Designing a minibinder against a bacterial nitroreductase family protein

The target is a nitroreductase family protein from bacteria.

Target sequence: MDFYKLVNKRYSVRGYLSKHVEDEKIDYILKVARLAPSAANRQPWKIYIIKDKTVKTALCEAYPRSWLEEAPIIVVFVGLTDNNWIRNDGKDYLLCDVTIIADYFILAATEQGLGTCYIAAFDEAKVKEALNLPENEIPLLMTPLGYPKDGAIRERKRKELGEIVVTI

Starting minibinder: MTLLEYADRDELTDEEEIEFFRMYAAAMRQGGRGFSEEEQVRLFRKALDAAAKNPVVGEMFDKLYEF

The predicted pose of the binder on its target:
């Protein structure tokens, strides 16, 4: 698949079939995600693949939207605060690094014909509790993973290039 | 009624949840200015609860936080 077509294909999927996601697809997606760059190559991340119904239900208390619980898998991208890169002026790049691997994951999932939806507006404490995360693990992004329901119309509004590009 | 007064209520009607969320969304577009960090967490949790109970608010919540 052409890379421009792949990037154009990804959208926020909010309806999921219960269809089982093949382990071969998950393995491929994780293989791609593992290639993500990070500041100073610290790789300050973990990916939680949640298939267990009890844990999924607990996670949905942190983001209580029915379309999230529909998905056969919920994925949580975690930053490691004991391995993050901090720039000399104090700027923390943990979220930057975790966003890079999350986007590698999400584009690979899209390539495999799976739906995803970036979620950041979750109750962090409830995610930590649901996953029993240690103190050094901060949940930063989450997504369902599953086959999209039929007939979803994707609309996308983006700023014009002139609004976001400055050439000097 | 103010955002914090809505947040202090145990129960809201469907119409009150929608009004709360409109005010909430407007405040969040301004970066939550005028609210302490603790108040912003409280408002956020109330917004999540409203989104869970009220399908109209749920759709508004989805749109507000879409990547």
């Amino acid at each position: 698949m052409d890379f421009y077509k792949l990037v154009n294909k990804r959208y926020s999927v909010r309806g999921y079939l219960s269809k089982h996601v093949e382990d071969e697809k998950i393995d491929y997606i994780l293989k791609v995600a593992r290639l993500a760059p990070s500041a100073a190559n610290r790789q300050p991340w973990k990916i939680y693949i949640i298939k267990d119904k009890t844990v999924k239900t607990a996670l949905c208390e942190a983001y209580p939207r029915s379309w999230l619980e529909e998905a056969p898998i919920i994925v949580v991208f975690v930053g490691l605060t004991d391995n993050n890169w901090i720039r000399n002026d104090g700027k923390d790049y943990l979220l930057c690094d975790v966003t890079i691997i999350a986007d590698y994951f999400i584009l690979a999932a899209t390539e495999q014909g799976l739906g995803t939806c970036y979620i950041a507006a979750f109750d962090e404490a409830k995610v930590k509790e649901a996953l029993n995360l240690p103190e050094n693990e901060i949940p930063l992004l989450m997504t369902p993973l599953g086959y999209p329901k039929d007939g979803a119309i994707r609309e996308r509004k983006r700023k014009e290039l002139g609004e976001i590009v400055v050439t000097i | 009624m103010t955002l914090l007064e809505y947040a202090d209520r145990d129960e809201l009607t469907d119409e009150e949840e929608i009004e709360f969320f409109r005010m909430y969304a407007a405040a969040m577009r301004q970066g939550g200015r005028g609210f302490s960090e603790e108040e912003q967490v409280r408002l956020f949790r109330k917004a999540l609860d409203a989104a869970a109970k009220n399908p109209v608010v749920g759709e508004m919540f989805d749109k507000l936080y879409e990547f």

All structures and binding outcomes here come from computation, not experiment.

The first design makes the mutations E17M in binder helix 2 and L64F in helix 4, where neither original residue has a steady target contact. The pair is expected to enhance affinity. Neither new side chain engages the target consistently, so contacts do not explain the gain. Both mutations enter the reference, the best design so far, on which each new design is built and against which it is judged.

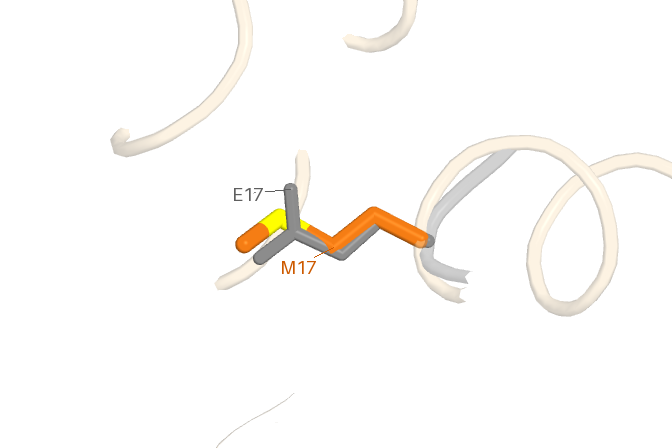
E17M, with no target residue near enough to draw; close-ups show old side chains in gray, new ones in orange and target residues in blue. Each close-up shows one of several predicted models, with close polar atoms joined by dashes; a bond that most other predictions lack is treated as absent in the text.

A51P changes a helix 3 alanine whose backbone hydrogen-bonds to target R65. This design is expected to be a weaker binder. Proline rests against that arginine without the hydrogen bond, and binder F44 loses target F122, although binder L48 and D62 gain contacts. The rigid ring may distort the helix.

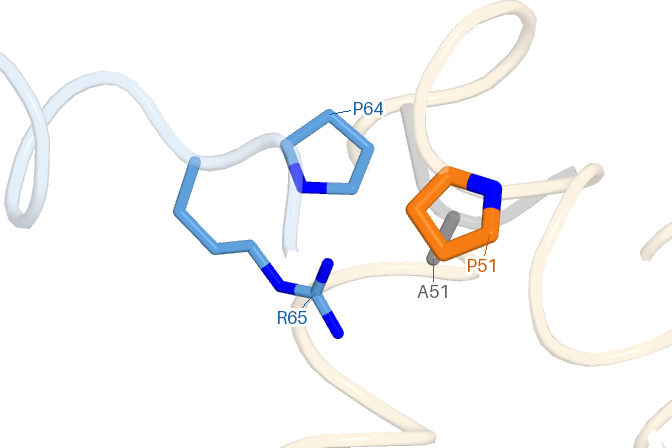
A51P beside target P64 and R65.

The next design pairs F61Y with F67M. Binder F61, in helix 4, lies against target Y63 and A121, while the terminal F67 touches target Y118, A120 and L141. Together the mutations are expected to reduce affinity. The tyrosine keeps its neighbors and adds a hydrogen bond to the backbone of target A121, but methionine loses target A120. Poorer packing may outweigh the new bond, though the two effects cannot be separated here.

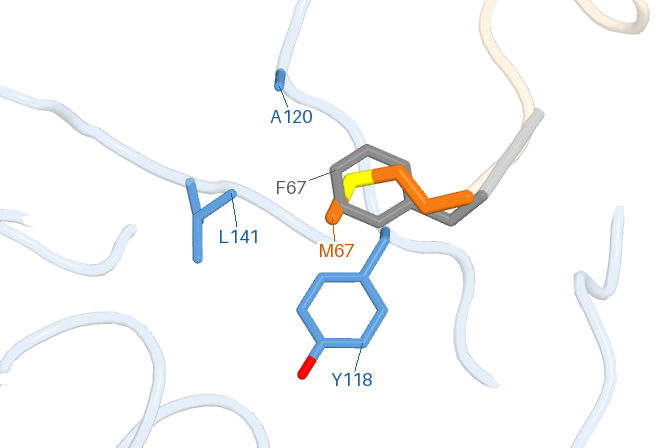
F67M with target Y118, A120 and L141.

A52G removes a helix 3 methyl group that sits against target P64. A stronger binder is expected, and the mutation joins the reference. Glycine only grazes that proline, and the backbone of binder G58 loses its hydrogen bond to target R65. These losses do not account for the improvement; extra room or flexibility is one possibility.

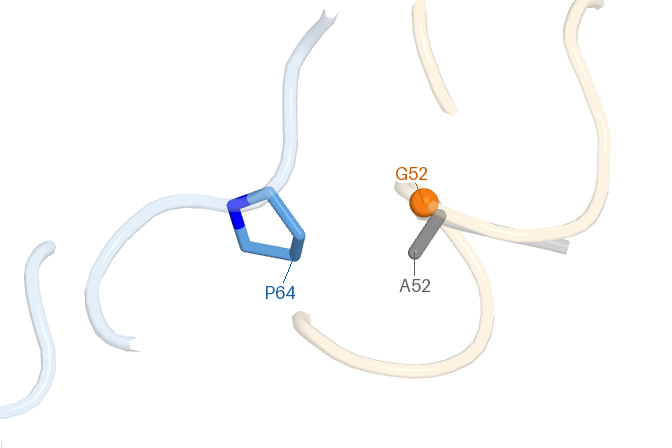
A52G next to target P64.

E59D and D62Y both fall in helix 4. Binder E59 only brushes target R65, whereas D62 forms a salt bridge with it and both touches and hydrogen-bonds to target R14 and W67. The result is expected to be a far weaker binder. The new aspartate pairs with target R65 and the tyrosine lies on target Y63, P64 and R65, but the binder shifts, and its F44 and R45 lose their contacts. Dismantling the polar network of binder D62 is a plausible cause, although neither mutation is tested alone.

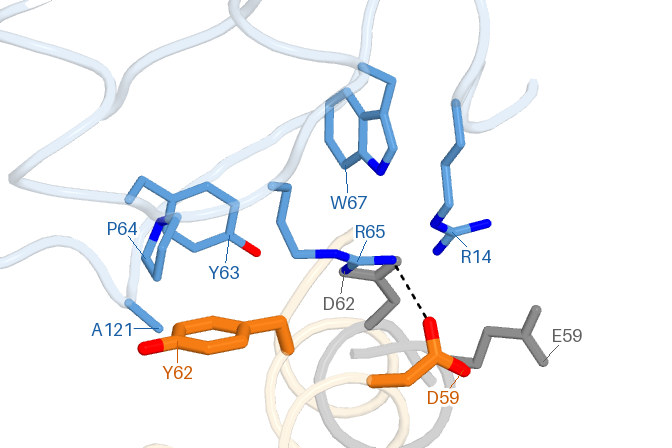
D62Y and E59D among target R14, Y63, P64, R65, W67 and A121.

Another design combines L48F and G58F. Binder L48, in helix 3, nestles against target Y63, P64 and D123, and G58, in helix 4, has only glancing contact with target R65. These mutations are expected to reduce affinity greatly. No reliable bound arrangement emerges, so there are no new contacts to read. Either ring, or both, may be too bulky.

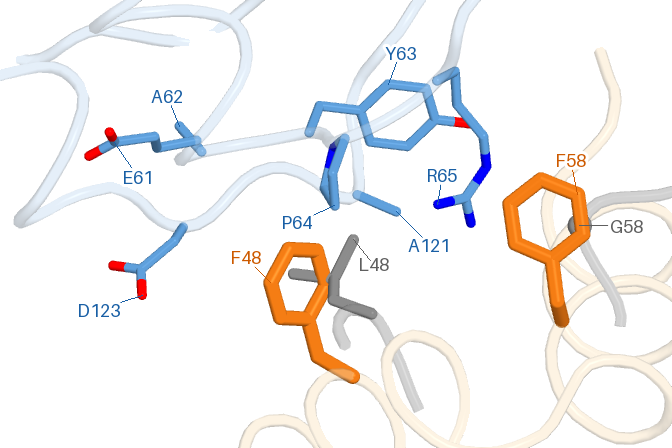
L48F and G58F near target Y63, P64, R65, A121 and D123.

G58A adds just a methyl group to the same glycine at the edge of target R65. It is expected to reduce affinity. Alanine now presses on the arginine, while binder D62 stops packing against target W67. Even a small side chain here may hold helix 4 away from the surface.

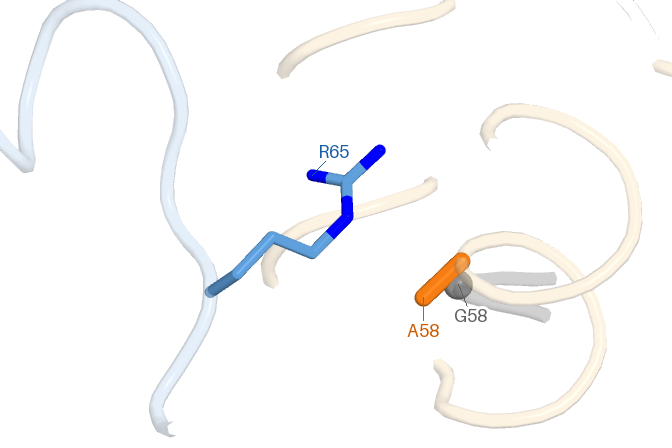
G58A beside target R65.

G52W comes together with F61Y. Binder G52 scarcely reaches target P64, and F61 contacts target Y63 and A121. A much weaker binder is expected. Tryptophan rests on target P64 and tyrosine again bonds to the backbone of target A121, but binder L48 loses target Y63 and D123. The large indole may lever helix 3 away, though the tyrosine could share the responsibility.

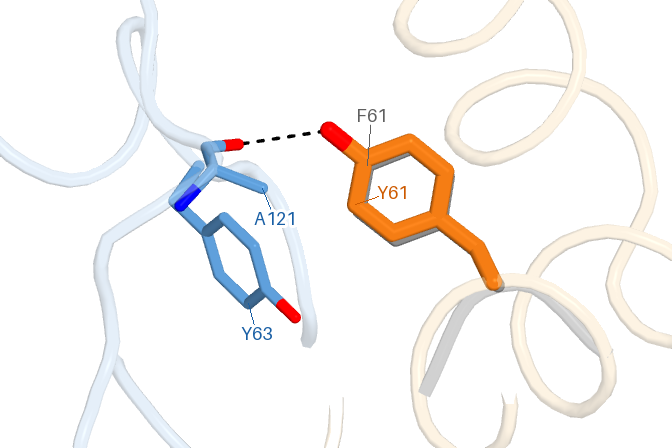
F61Y with target Y63 and A121.

F44Y adds a hydroxyl to a helix 3 ring that lies against target A121 and F122. The mutation is expected to reduce affinity. Tyrosine hydrogen-bonds to the backbone of target A121, F122 and D123, yet keeps close packing only with the alanine. The new bonds may not repay the cost of stripping water from the hydroxyl and fitting a longer side chain.

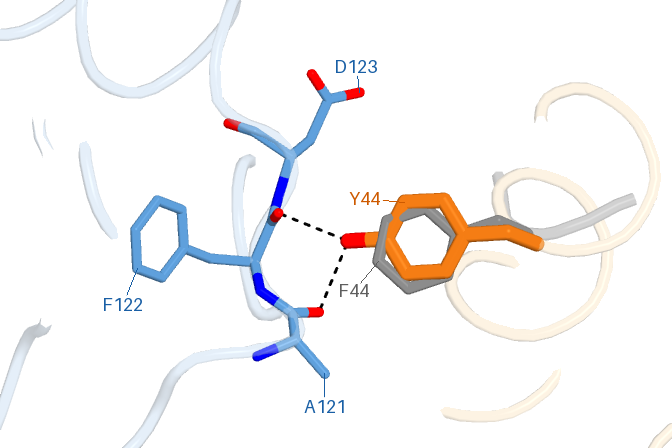
F44Y alongside target A121, F122 and D123.

G58W places tryptophan where the binder's glycine lightly touches target R65. This design is expected to be a far weaker binder. It cannot be placed on the target with confidence. Taken with the alanine and phenylalanine designs, this suggests that binder position 58 has little room for any side chain.

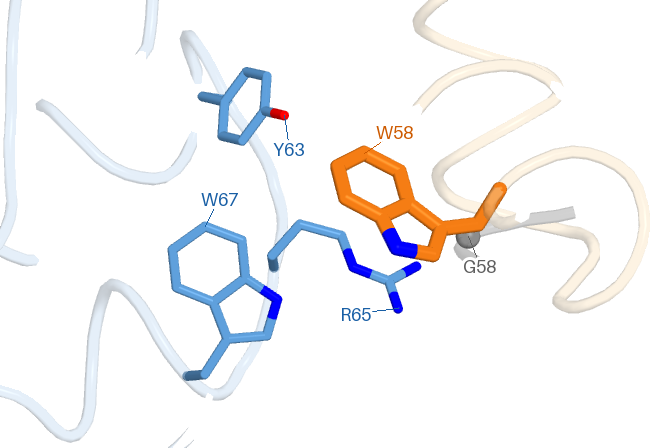
G58W near target Y63, R65 and W67.

F44L exchanges the ring that contacts target A121 and F122 for a smaller aliphatic group. This is expected to enhance affinity, and the reference now carries it. Leucine touches only target A121, but binder R45 adds packing to its salt bridge with target D123, and binder G58 recovers its backbone hydrogen bond to target R65. Less bulk probably lets the surrounding residues settle closer.

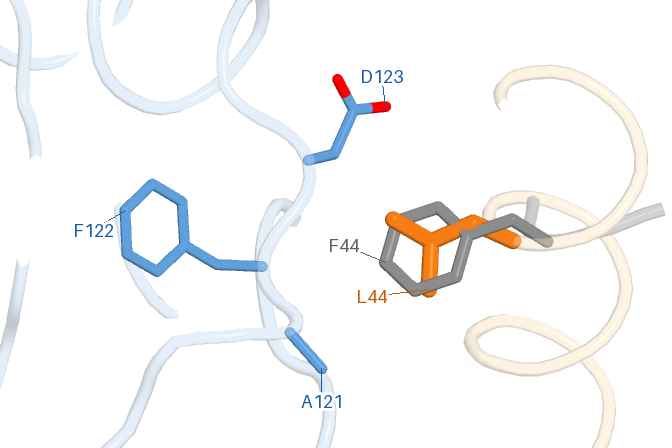
F44L alongside target A121, F122 and D123.

L48F now appears alone, replacing a leucine that in this reference touches target Y63, P64, F122 and D123. The expectation is a weaker binder. The ring lies on target Y63, P64 and R65 instead, while binder R45 loses its hold on target D123 and binder F61 leaves target A121. Phenylalanine seems to fit the leucine's space poorly and to disturb its neighbors.

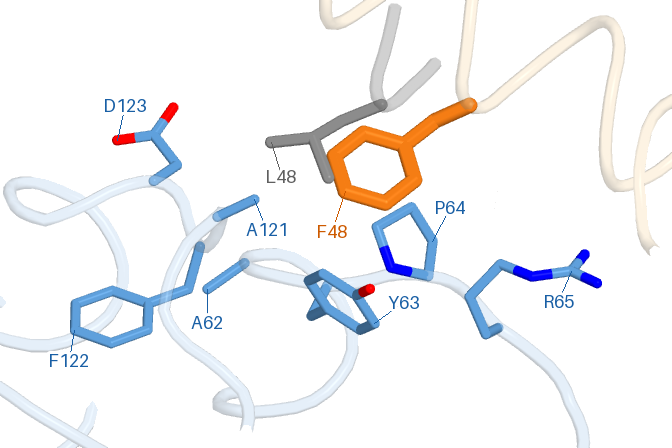
L48F among target Y63, P64, R65, F122 and D123.

F67I alters the binder's last residue, whose ring at this stage rests on target Y118 and A120. The change is expected to reduce affinity. Isoleucine retains target Y118 and makes a backbone hydrogen bond to target S12, but gives up target A120. A shorter, branched side chain probably cannot span the same patch.

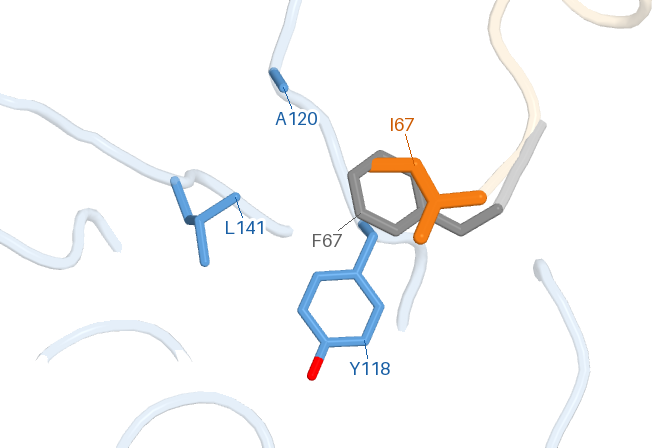
F67I with target Y118, A120 and L141.

F67M, on its own, puts a flexible chain in place of that ring on target Y118 and A120. It too is expected to give a weaker binder. The methionine's backbone hydrogen-bonds to target R10 and R158, but its side chain packs only against target Y118, and binder E66 loses target S12. Added polar contacts again seem a poor trade for the ring.

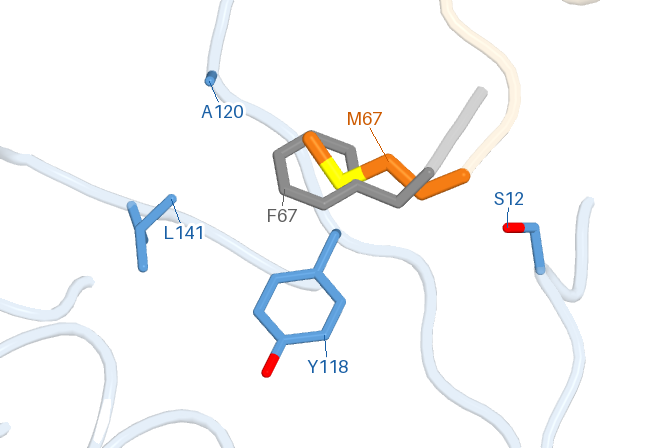
F67M with target S12, Y118, A120 and L141.

G58A is next combined with F67Y. In the reference, the backbone of binder G58 hydrogen-bonds to target R65, and binder F67 covers target Y118 and A120. The combination is expected to reduce affinity. Alanine trades the hydrogen bond for packing, and tyrosine keeps only target Y118. Binder A51 also loses its bond to target R65, while binder D62 gains a bond to target Y63 but no longer packs against target W67. That last loss echoes G58A alone, so the tyrosine's own effect is uncertain.

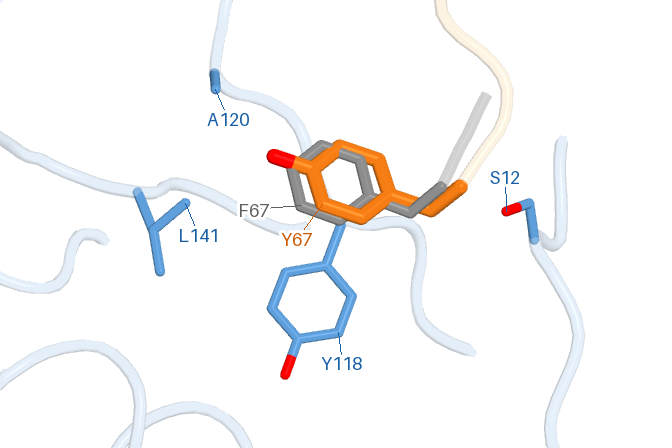
F67Y near target S12, Y118, A120 and L141.

L48V shortens the helix 3 side chain that reaches target Y63, P64, F122 and D123. It is expected to reduce affinity sharply. Valine touches only target P64. With phenylalanine also disfavored, leucine appears to have the length and shape to bridge these two stretches of the target.

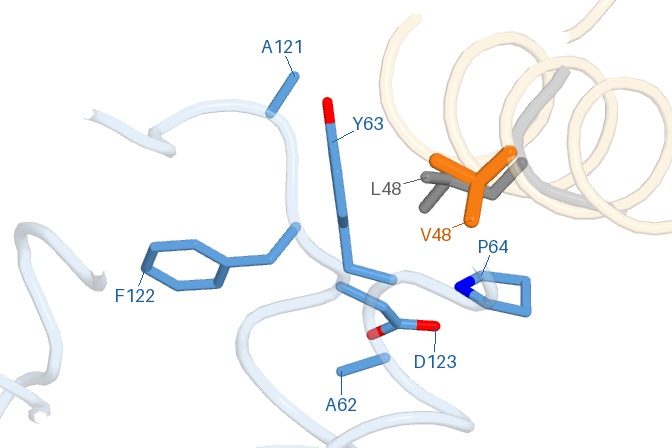
L48V among target A62, Y63, P64, A121, F122 and D123.

F67V substitutes a small branched residue for the terminal ring on target Y118 and A120. A much weaker binder is expected. Valine keeps target Y118 and forms backbone hydrogen bonds to target R10 and S12, but misses target A120. Binder F61 also loses target A121, and binder E66 loses target S12. Underfilling this site may unsettle the whole end of the binder.

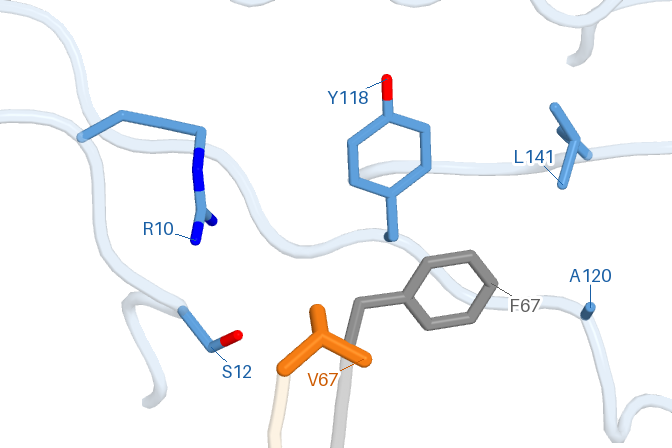
F67V with target R10, S12, Y118, A120 and L141.

L44I in helix 3 and Y65E in helix 4 replace two binder residues that both lean on target A121. The pair is expected to reduce affinity. Isoleucine hardly reaches that alanine. Glutamate lies along target Y63, I119, A120 and A121, hydrogen-bonding to the tyrosine and to the backbone of both alanines. Burying a charge, loosening the helix 3 contact, or both, may outweigh these additions.

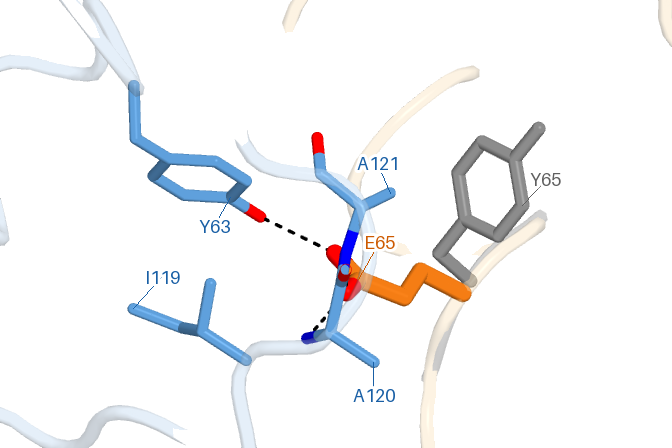
Y65E beside target Y63, I119, A120 and A121.

The best design overall carries E17M, F44L, A52G and L64F, and is expected to be a far stronger binder than the start, with a confidently predicted interface.

Final sequence: MTLLEYADRDELTDEEMIEFFRMYAAAMRQGGRGFSEEEQVRLLRKALDAAGKNPVVGEMFDKFYEF

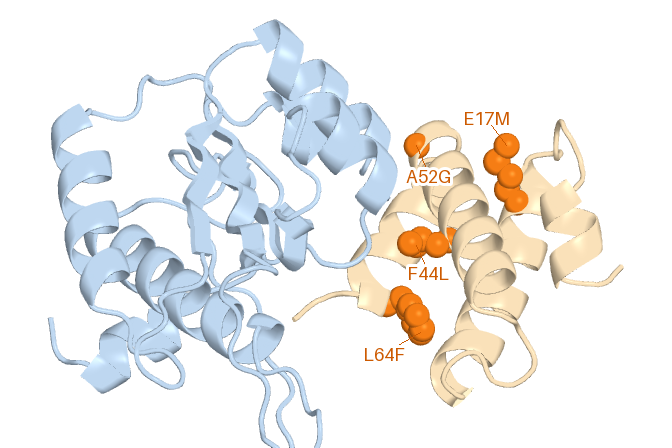
The final complex, with the target in pale blue, the binder in pale orange and side chains that differ from the start as orange spheres.

The predictions favor a binder that meets this target with helices 3 and 4 and the tail, using closely sized hydrophobic side chains. Leucine suits binder position 44, against target A121, and position 48, between target Y63 and P64 on one side and F122 and D123 on the other. Phenylalanine is preferred at binder position 67, across target Y118 and A120. The aromatic binder residues F61 and Y65 stay on target A121, though their replacements appear only in paired mutations.

Around this core, the favored design keeps salt bridges from binder R45 to target D123, binder D62 to target R65, and binder E66 to target R14. Glycine is favored at binder positions 52 and 58, and the backbones of binder A51 and G58 hydrogen-bond to target R65. The predictions argue against proline at binder position 51, added bulk at 58, a larger or smaller residue at 48 and aliphatic replacements at 67. They also discourage giving up well-fitted nonpolar packing in exchange for extra hydrogen bonds.